# Binding a catechol 2,3-dioxygenase-like enzyme with a minibinder

The target is a catechol 2,3-dioxygenase-like lactoylglutathione lyase family enzyme from Actinomycetota.

Target sequence: MKLRLHHVNVVSDDMEELHSFYRDVLGLETAPLPPMIEHLGHQNDRTESEDDGKWKANVAFFNADGKDELQIHAGRRQAYLGARMGHAINPLLTGHFAFRTDDLDAVRKHLTEAGIPFSDYGEWAVKDWDQIFLTDPAGNVIEIHEVMS

Starting binder: MLTREEREEILEEAGEAFERILDIAEAASKFATKKEKHEMWRLGSMGSNAYLNLEDMVADDDDDDEYFEELYEALREAKEEFEEKFGELAERN

Co-folded model of the target and the binder:
Amino acid sequence: MKLRLHHVNVVSDDMEELHSFYRDVLGLETAPLPPMIEHLGHQNDRTESEDDGKWKANVAFFNADGKDELQIHAGRRQAYLGARMGHAINPLLTGHFAFRTDDLDAVRKHLTEAGIPFSDYGEWAVKDWDQIFLTDPAGNVIEIHEVMS
Amino acid sequence: MLTREEREEILEEAGEAFERILDIAEAASKFATKKEKHEMWRLGSMGSNAYLNLEDMVADDDDDDEYFEELYEALREAKEEFEEKFGELAERN
């Protein structure tokens, strides 16, 4: 069972401030959004336009290593949907960090055998990503996903 | 062209529409397959995004009425599609 760190998800109620910090203060380059969530970044053109001057996009991805192998996923805090669908862990409430694996079913089996609870989201936010979420003993939220073809 | 009061009234209607999506999601998730849950997240996130932007525009006194109405229409369409696809699943016992 091999895990590779893939991204850190950070959240805010003020996306203009969050986006400006990673892009302008830290100097990270934006990364393309997956097709399913491109509409959440639709407002990028408006934030680059002098006509309105406002940042209104609810999602932005940044490259953290220059090769798109480690990313920052910045997003608007969302408390509603995951909780209403019965998941104990809402990864968009406090943020999370994520590992990628080639065999998520082996991970599920291992966690189950170890008595470690996890929220099994399956494919939800990104097409072809099978995703689960858990907390470590300190309560930090962890994503583990596999890219399905 | 919209007054602040009119925008607040539309936001209230949007909140009711978004709550309808959430109610269906809660009930239907108990029976949904992986593919159905994926579609619920896709539509639900479109509704959530639209609602959050409407809320921000009212709070900020953003007077871009064309964009405001576009967001409300998107939310209402997401709700209608959510009801069409998942309404019966939400009624299952």

All structures and binding outcomes here are computational predictions, and none has been measured.

1. Problem: Binder Leu22 rests against target Tyr80, Leu81 and Arg84, and binder Lys37 against target Met85. Does Leu22Arg+Lys37Leu retain, exceed or fall short of the starting design's binding? Solution: It is predicted to fall short and is dropped. No reliable bound arrangement emerges. Arg22 may be repelled by target Arg84, though neither mutation is tested alone.

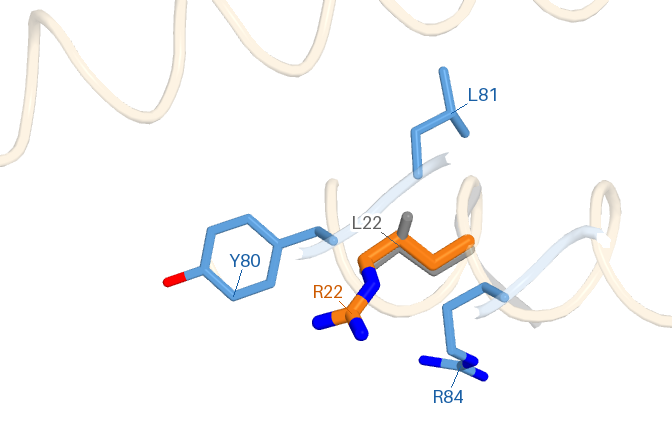
Leu22Arg, overlaid on the earlier pose near target Tyr80, Leu81 and Arg84, with the old side chain gray, the new orange and target residues blue. Here and below, any dashes link polar atoms that lie close in one sampled model; the text goes by what most predictions agree on, which may be fewer bonds.

2. Problem: Tyr67, in binder helix 3, lies against target Arg46. Should Tyr67Trp be considered a gain-of-binding variant? Solution: No, predicted binding is about the same, so tyrosine stays. Trp67 meets target His42 instead, apparently an even trade.

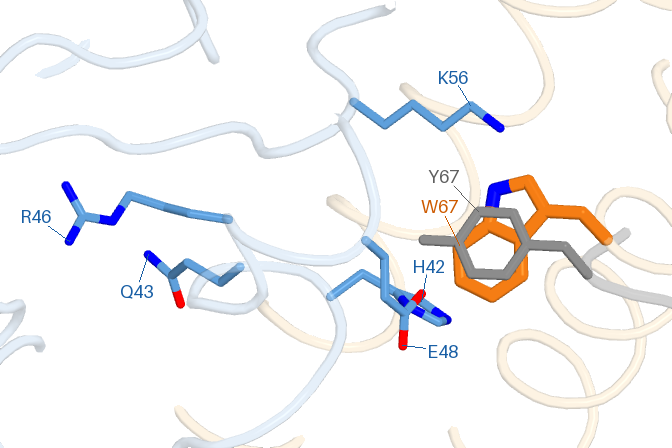
Tyr67Trp with target His42, Gln43 and Arg46.

3. Problem: Lys34, in binder helix 2, has no stable target contact. Does Lys34Arg outperform the starting design? Solution: No, predicted performance is on par, and lysine stays. Arg34 forms a salt bridge with target Asp130, perhaps offset by repulsion from target Arg108.

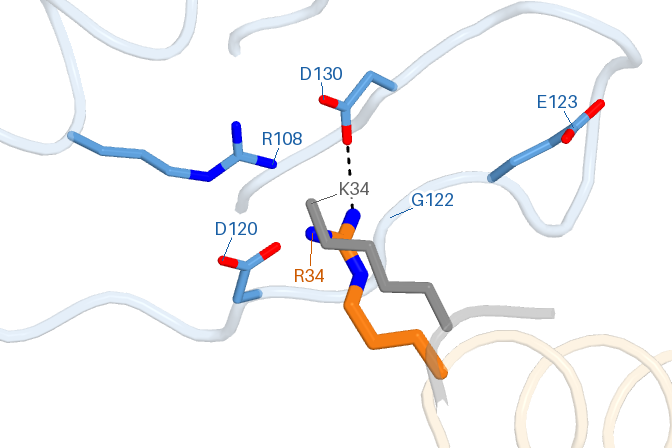
Lys34Arg with target Arg108, Asp120 and Asp130.

4. Problem: Binder Trp41 contacts target Leu81, Gly82, Met85, Tyr121 and Trp124, adjoining the patch under binder Leu22. Does Leu22Lys+Trp41Tyr retain, exceed or fall short of the starting design's binding? Solution: It falls short in the prediction and is discarded. The binder cannot be placed reliably. An added charge and a smaller, more polar ring may both suit this largely nonpolar surface poorly.

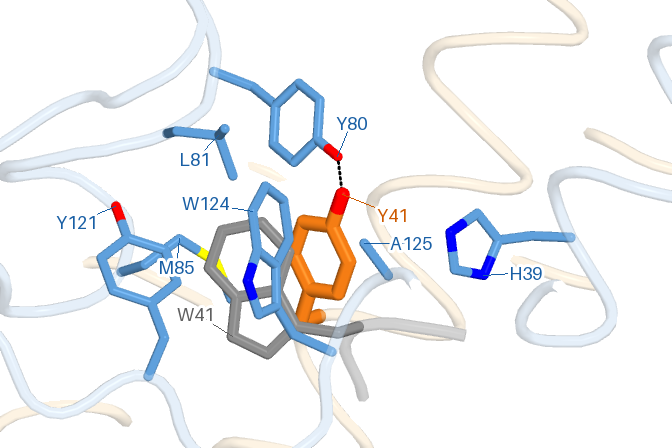
Trp41Tyr with target Leu81, Met85, Tyr121 and Trp124.

5. Problem: Binder His38 hydrogen-bonds to the backbone of target Glu123 and Trp124. Binder Trp41 covers the nonpolar patch, Asn49 touches target Leu40 and Asn58, and binder Ala74 lacks a steady partner. Is His38Ser+Trp41Met+Asn49Asp+Ala74Ile a gain-of-binding variant? Solution: Yes, it gains predicted binding and becomes the best design so far. Ser38 makes only glancing contact, while Met41 keeps most of tryptophan's partners. Asp49 meets target Leu40 and Gln43, Ile74 reaches target His42, and binder Lys34 gains a salt bridge to target Asp120. Smaller side chains may let helix 2 settle differently, but no single mutation can be credited.

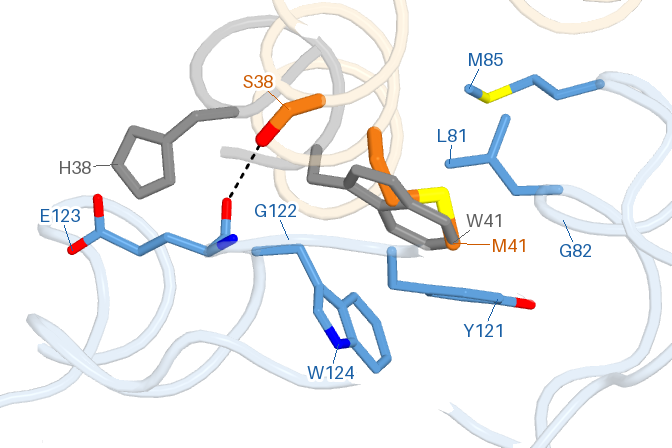
Trp41Met and His38Ser with target Leu81, Met85, Tyr121, Glu123 and Trp124.

6. Problem: Binder Met46 leans on target His39, and binder Glu55 grazes target Arg76. Does Met46Arg+Glu55Asn outperform the best design so far? Solution: No, computed binding is on par, and neither mutation is kept. Arg46 touches target Leu40 and makes a backbone hydrogen bond with target Gln43, while Asn55 has no lasting contact. The exchanges may balance.

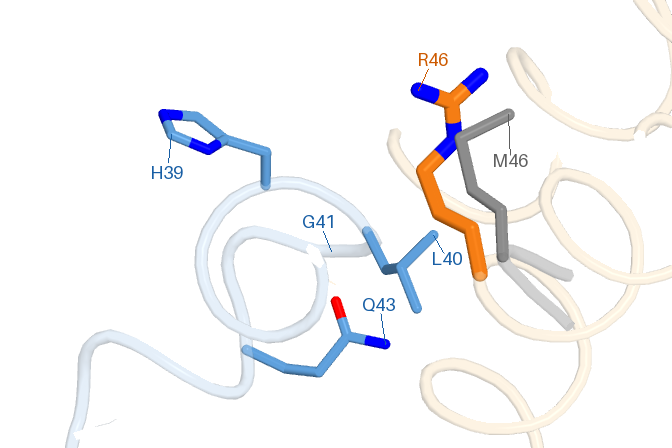
Met46Arg with target His39, Leu40 and Gln43.

7. Problem: Binder Leu22 and Glu26 contact target Arg84, the glutamate through a salt bridge. Binder Met46 and Leu52 touch target His39 and Arg76, respectively. Does Leu22Trp+Glu26Asp+Met46Asn+Leu52Trp match, exceed or fall short of the best design so far? Solution: Its predicted binding falls short, and it is dropped. All four new residues touch the target, but the shorter Asp26 loses the salt bridge, and binder Asp64 loses another with target Arg46. Those losses may outweigh the tryptophans' packing.

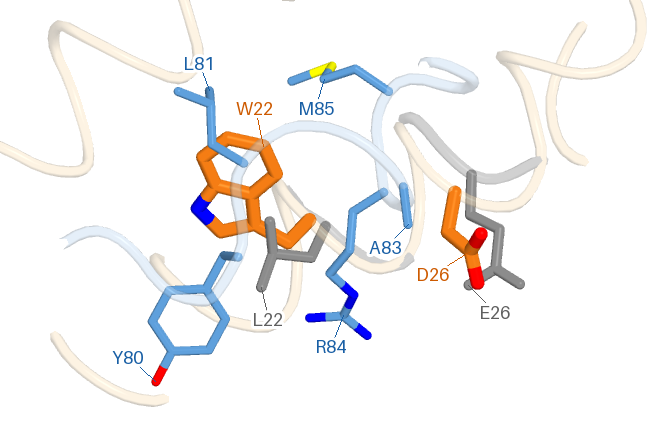
Leu22Trp and Glu26Asp with target Tyr80, Arg84 and Met85.

8. Problem: Binder Tyr67 still lies against target Arg46. On the background of variant 5, is Tyr67Trp a gain-of-binding variant? Solution: Yes, it gains modelled binding and is carried forward. Trp67 now spans target His42, Gln43 and Arg46, and binder Asp49 gains a hydrogen bond to target Asn58. Unlike in variant 2, the larger ring adds partners without surrendering the old one, which may explain the difference.

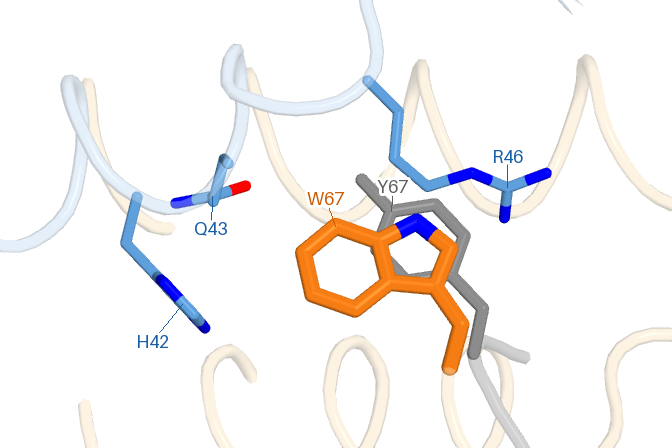
Tyr67Trp with target His42, Gln43 and Arg46.

9. Problem: Ile21, in binder helix 1, has no consistent target contact. Does Ile21Leu outperform the best design so far? Solution: No, expected binding is on par, and isoleucine stays. Leu21 only brushes target Met85, probably too lightly to matter.

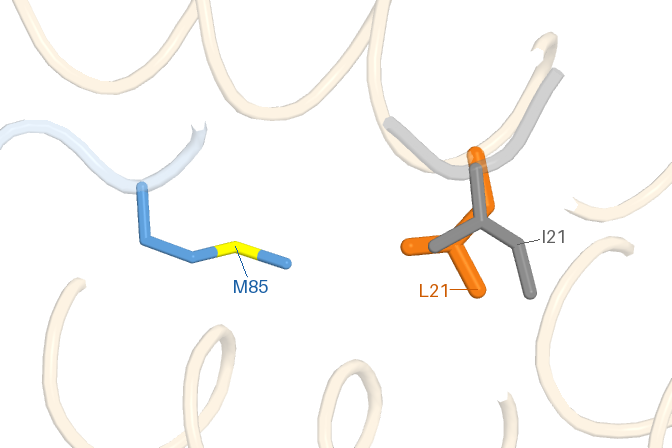
Ile21Leu with target Met85.

10. Problem: Binder Lys34 pairs with target Asp120 near target Arg108, while binder Asp60 has no steady partner. Does Lys34Arg+Asp60Lys match, exceed or fall short of the best design so far? Solution: It exceeds it in predicted binding, and both mutations are kept. Arg34 preserves lysine's contacts and Lys60 adds none, so neither offers a direct explanation. A new salt bridge between binder Arg42 and target Glu38 may contribute.

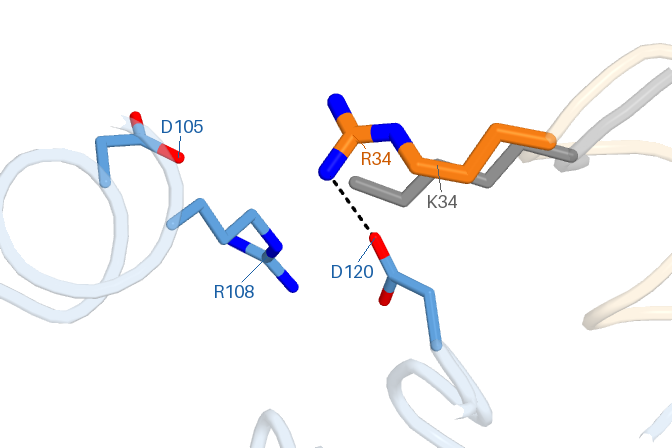
Lys34Arg with target Asp105, Arg108 and Asp120.

11. Problem: Binder Glu19 and Glu26 form salt bridges with target Arg84. Binder Gly44 grazes target Met85, and binder Leu52 contacts target Arg76 and Gln78. Is Glu19Arg+Glu26Lys+Gly44Tyr+Leu52Phe a gain-of-binding variant? Solution: No, it loses predicted binding heavily and is discarded. Tyr44 reaches target Leu81 and Met85, but Phe52 makes little contact and both salt bridges vanish. Lys26 also puts positive charge beside target Arg84, making charge reversal a likely cause.

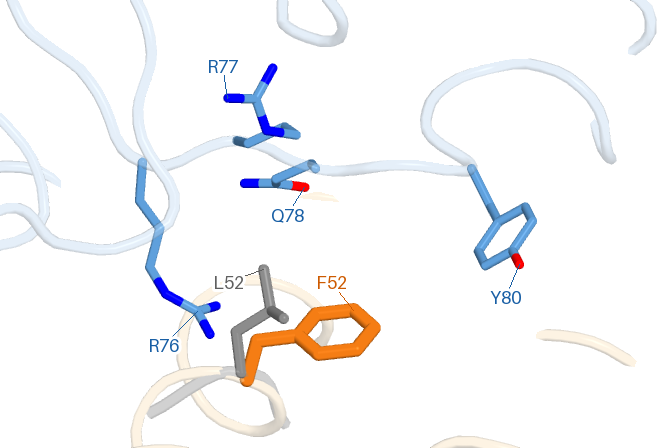
Leu52Phe with target Arg76, Gln78 and Tyr80.

12. Problem: Binder Leu52 sits against target Arg76 and Gln78, and binder Glu77 skims target His39. Does Leu52Trp+Glu77Thr outperform the best design so far? Solution: No, it is predicted to underperform and is dropped. Trp52 contacts target Arg76, Gln78 and Tyr80, while Thr77 has no stable partner. Binder Phe18 loses target Tyr80, suggesting that the bulky tryptophan displaces existing packing.

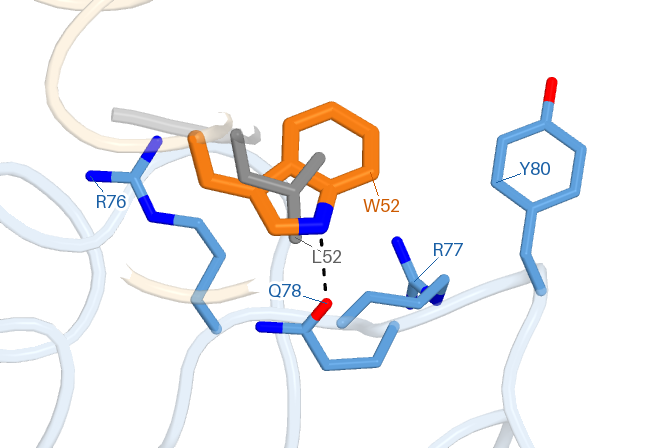
Leu52Trp with target Arg76, Gln78 and Tyr80.

13. Problem: Binder Arg34 pairs with target Asp120, and binder Ser38 hydrogen-bonds to the backbone of target Tyr121. Binder Ser48 and Leu52 both engage target Gln78. Does Arg34His+Ser38His+Ser48Arg+Leu52Ala match, exceed or fall short of the best design so far? Solution: Its computed binding falls far short, and nothing is kept. His38 hydrogen-bonds to target Asp120, but His34 loses the salt bridge, and Arg48 and Ala52 make only faint contacts. Lost charge pairing and lost packing probably add up.

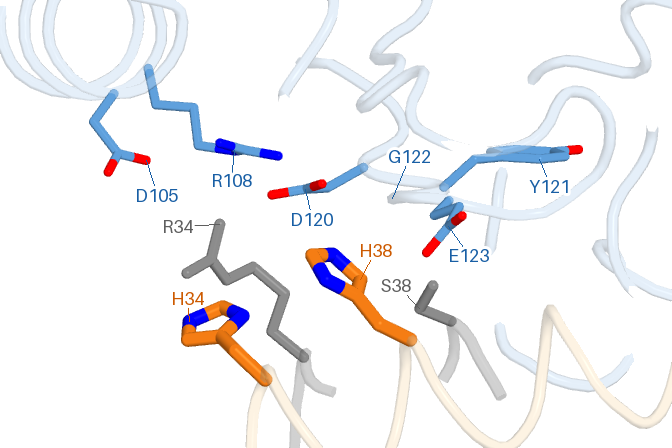
Ser38His and Arg34His with target Arg108, Asp120, Tyr121 and Gly122.

14. Problem: Binder Phe18 and Ala25 rest on target Tyr80 and Met85, respectively. Should Phe18Ala+Ala25Lys be considered a gain-of-binding variant? Solution: No, predicted binding drops sharply, and it is discarded. No dependable complex emerges. Removing an aromatic ring while crowding a long, charged side chain against methionine plausibly unseats helix 1.

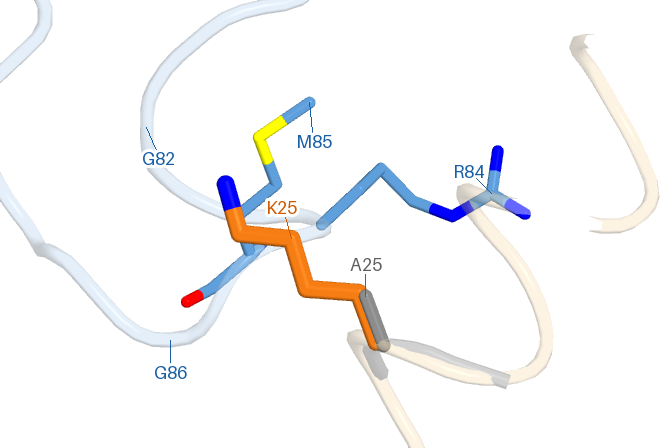
Ala25Lys, overlaid on the earlier pose near target Arg84 and Met85.

15. Problem: Binder Glu77 only skims target His39. Does Glu77Ile outperform the best design so far? Solution: No, modelled binding is on par, and glutamate stays. Ile77 finds no lasting partner, suggesting that this position contributes little.

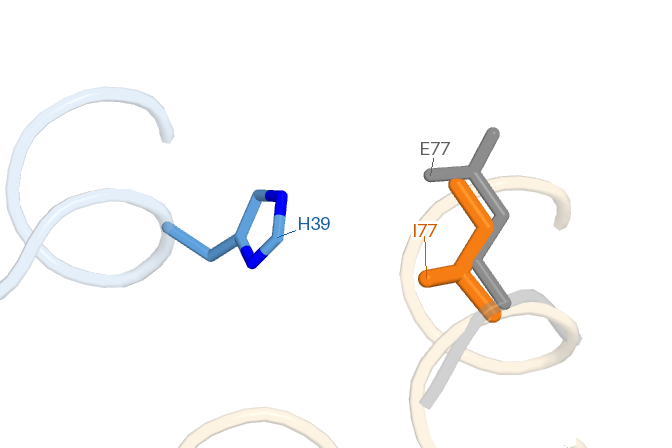
Glu77Ile with target His39.

16. Problem: Binder Glu26 and Arg34 form salt bridges with target Arg84 and Asp120, respectively. Binder Asp49 hydrogen-bonds to target Asn58 and Gln78, while binder Tyr51 lacks steady contact. Does Glu26Phe+Arg34His+Asp49Ala+Tyr51Leu match, exceed or fall short of the best design so far? Solution: It falls short in predicted binding and is dropped. Phe26 and His34 still touch their partners but lose the salt bridges, Ala49 loses the hydrogen bonds, and Leu51 grazes target Tyr80. Packing alone seems unable to replace these polar interactions.

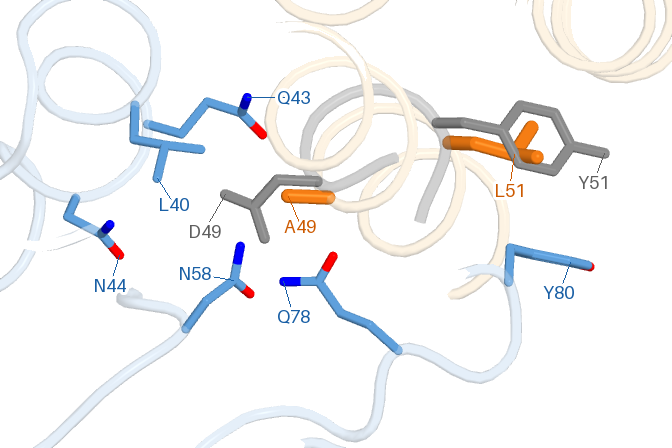
Asp49Ala and Tyr51Leu with target Gln43, Asn58, Gln78 and Tyr80.

17. Problem: Binder Met46 touches target His39 and makes a backbone hydrogen bond with target Gln43. Binder Ser48 hydrogen-bonds to target Gln78. Is Met46Ile+Ser48Val a gain-of-binding variant? Solution: Yes, it gains predicted binding, and both mutations are kept. Ile46 preserves the backbone bond, and Val48 nestles against target Gln78. Binder Leu22 regains target Leu81, and binder Ser29 and Lys37 meet target Met85. Closer nonpolar packing may outweigh the loss of binder Arg42's salt bridge.

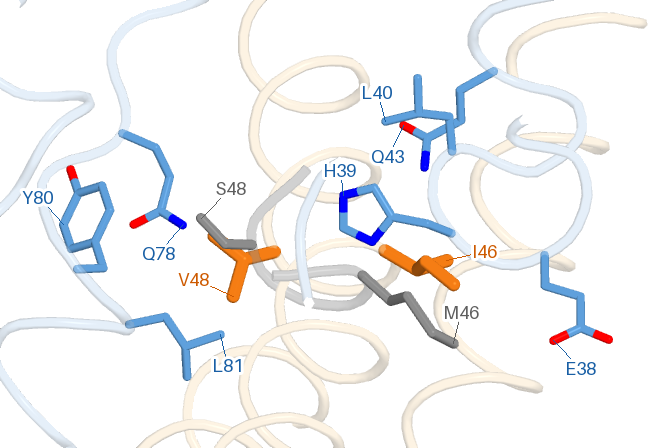
Met46Ile and Ser48Val with target His39, Gln43 and Gln78.

18. Problem: Binder Phe18 touches target Tyr80, and binder Asp49 now only brushes the target. Binder Glu19 and Asp64 pair with target Arg84 and Arg46, respectively. Does Phe18Leu+Glu19Gln+Asp49Asn+Asp64Lys outperform the best design so far? Solution: No, it is predicted to underperform and is dropped. Asn49 engages target Leu40 and Asn58, and Lys64 pairs with target Asp51. These gains apparently cannot repay the lost aromatic contact and the two original salt bridges.

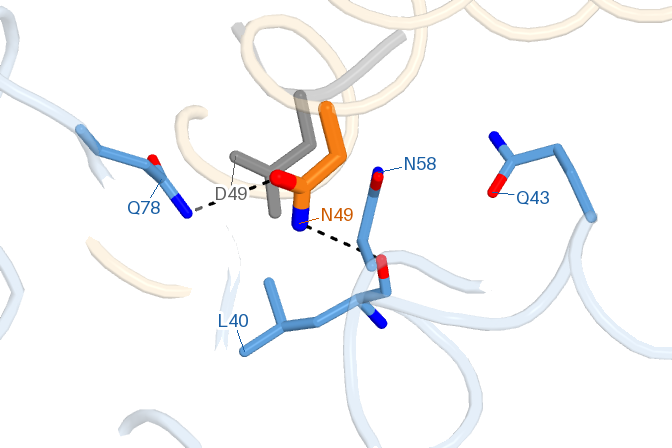
Asp49Asn with target Leu40, Gln43, Asn58 and Gln78.

The overall best is variant 17, predicted to bind far better than the starting design. It carries Lys34Arg+His38Ser+Trp41Met+Met46Ile+Ser48Val+Asn49Asp+Asp60Lys+Tyr67Trp+Ala74Ile.

Final sequence: MLTREEREEILEEAGEAFERILDIAEAASKFATRKEKSEMMRLGSIGVDAYLNLEDMVAKDDDDDEWFEELYEILREAKEEFEEKFGELAERN

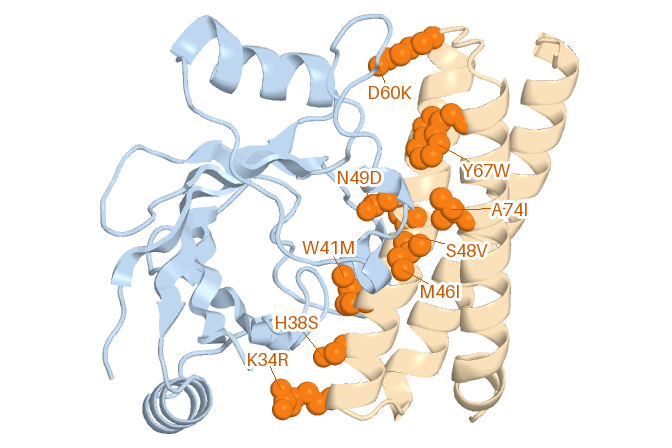
The final complex, with the target pale blue, the binder pale orange and side chains that differ from the start as orange spheres.

The predictions favor a binder that covers target Tyr80, Leu81 and Met85 with nonpolar side chains: aromatic Phe18, aliphatic Leu22, small Ala25 and flexible Met41. Complementary charges surround this core. Binder Glu19, Asp23 and Glu26 face target Arg84, binder Asp56 faces target Arg76, binder Asp64 faces target Arg46, and binder Arg34 faces target Asp120. Binder Val48 and Leu52 supply moderate bulk at target Gln78, binder Trp67 and Ile74 cover target Gln43, and the binder's small Ser38 bonds to the target backbone.

The predictions disfavor positive charge at binder positions 19, 22, 25 and 26, removal of the ring at 18, histidine at 34, and aromatic residues or alanine at 52. Each of these was tested alongside other mutations, so its individual cost remains an inference.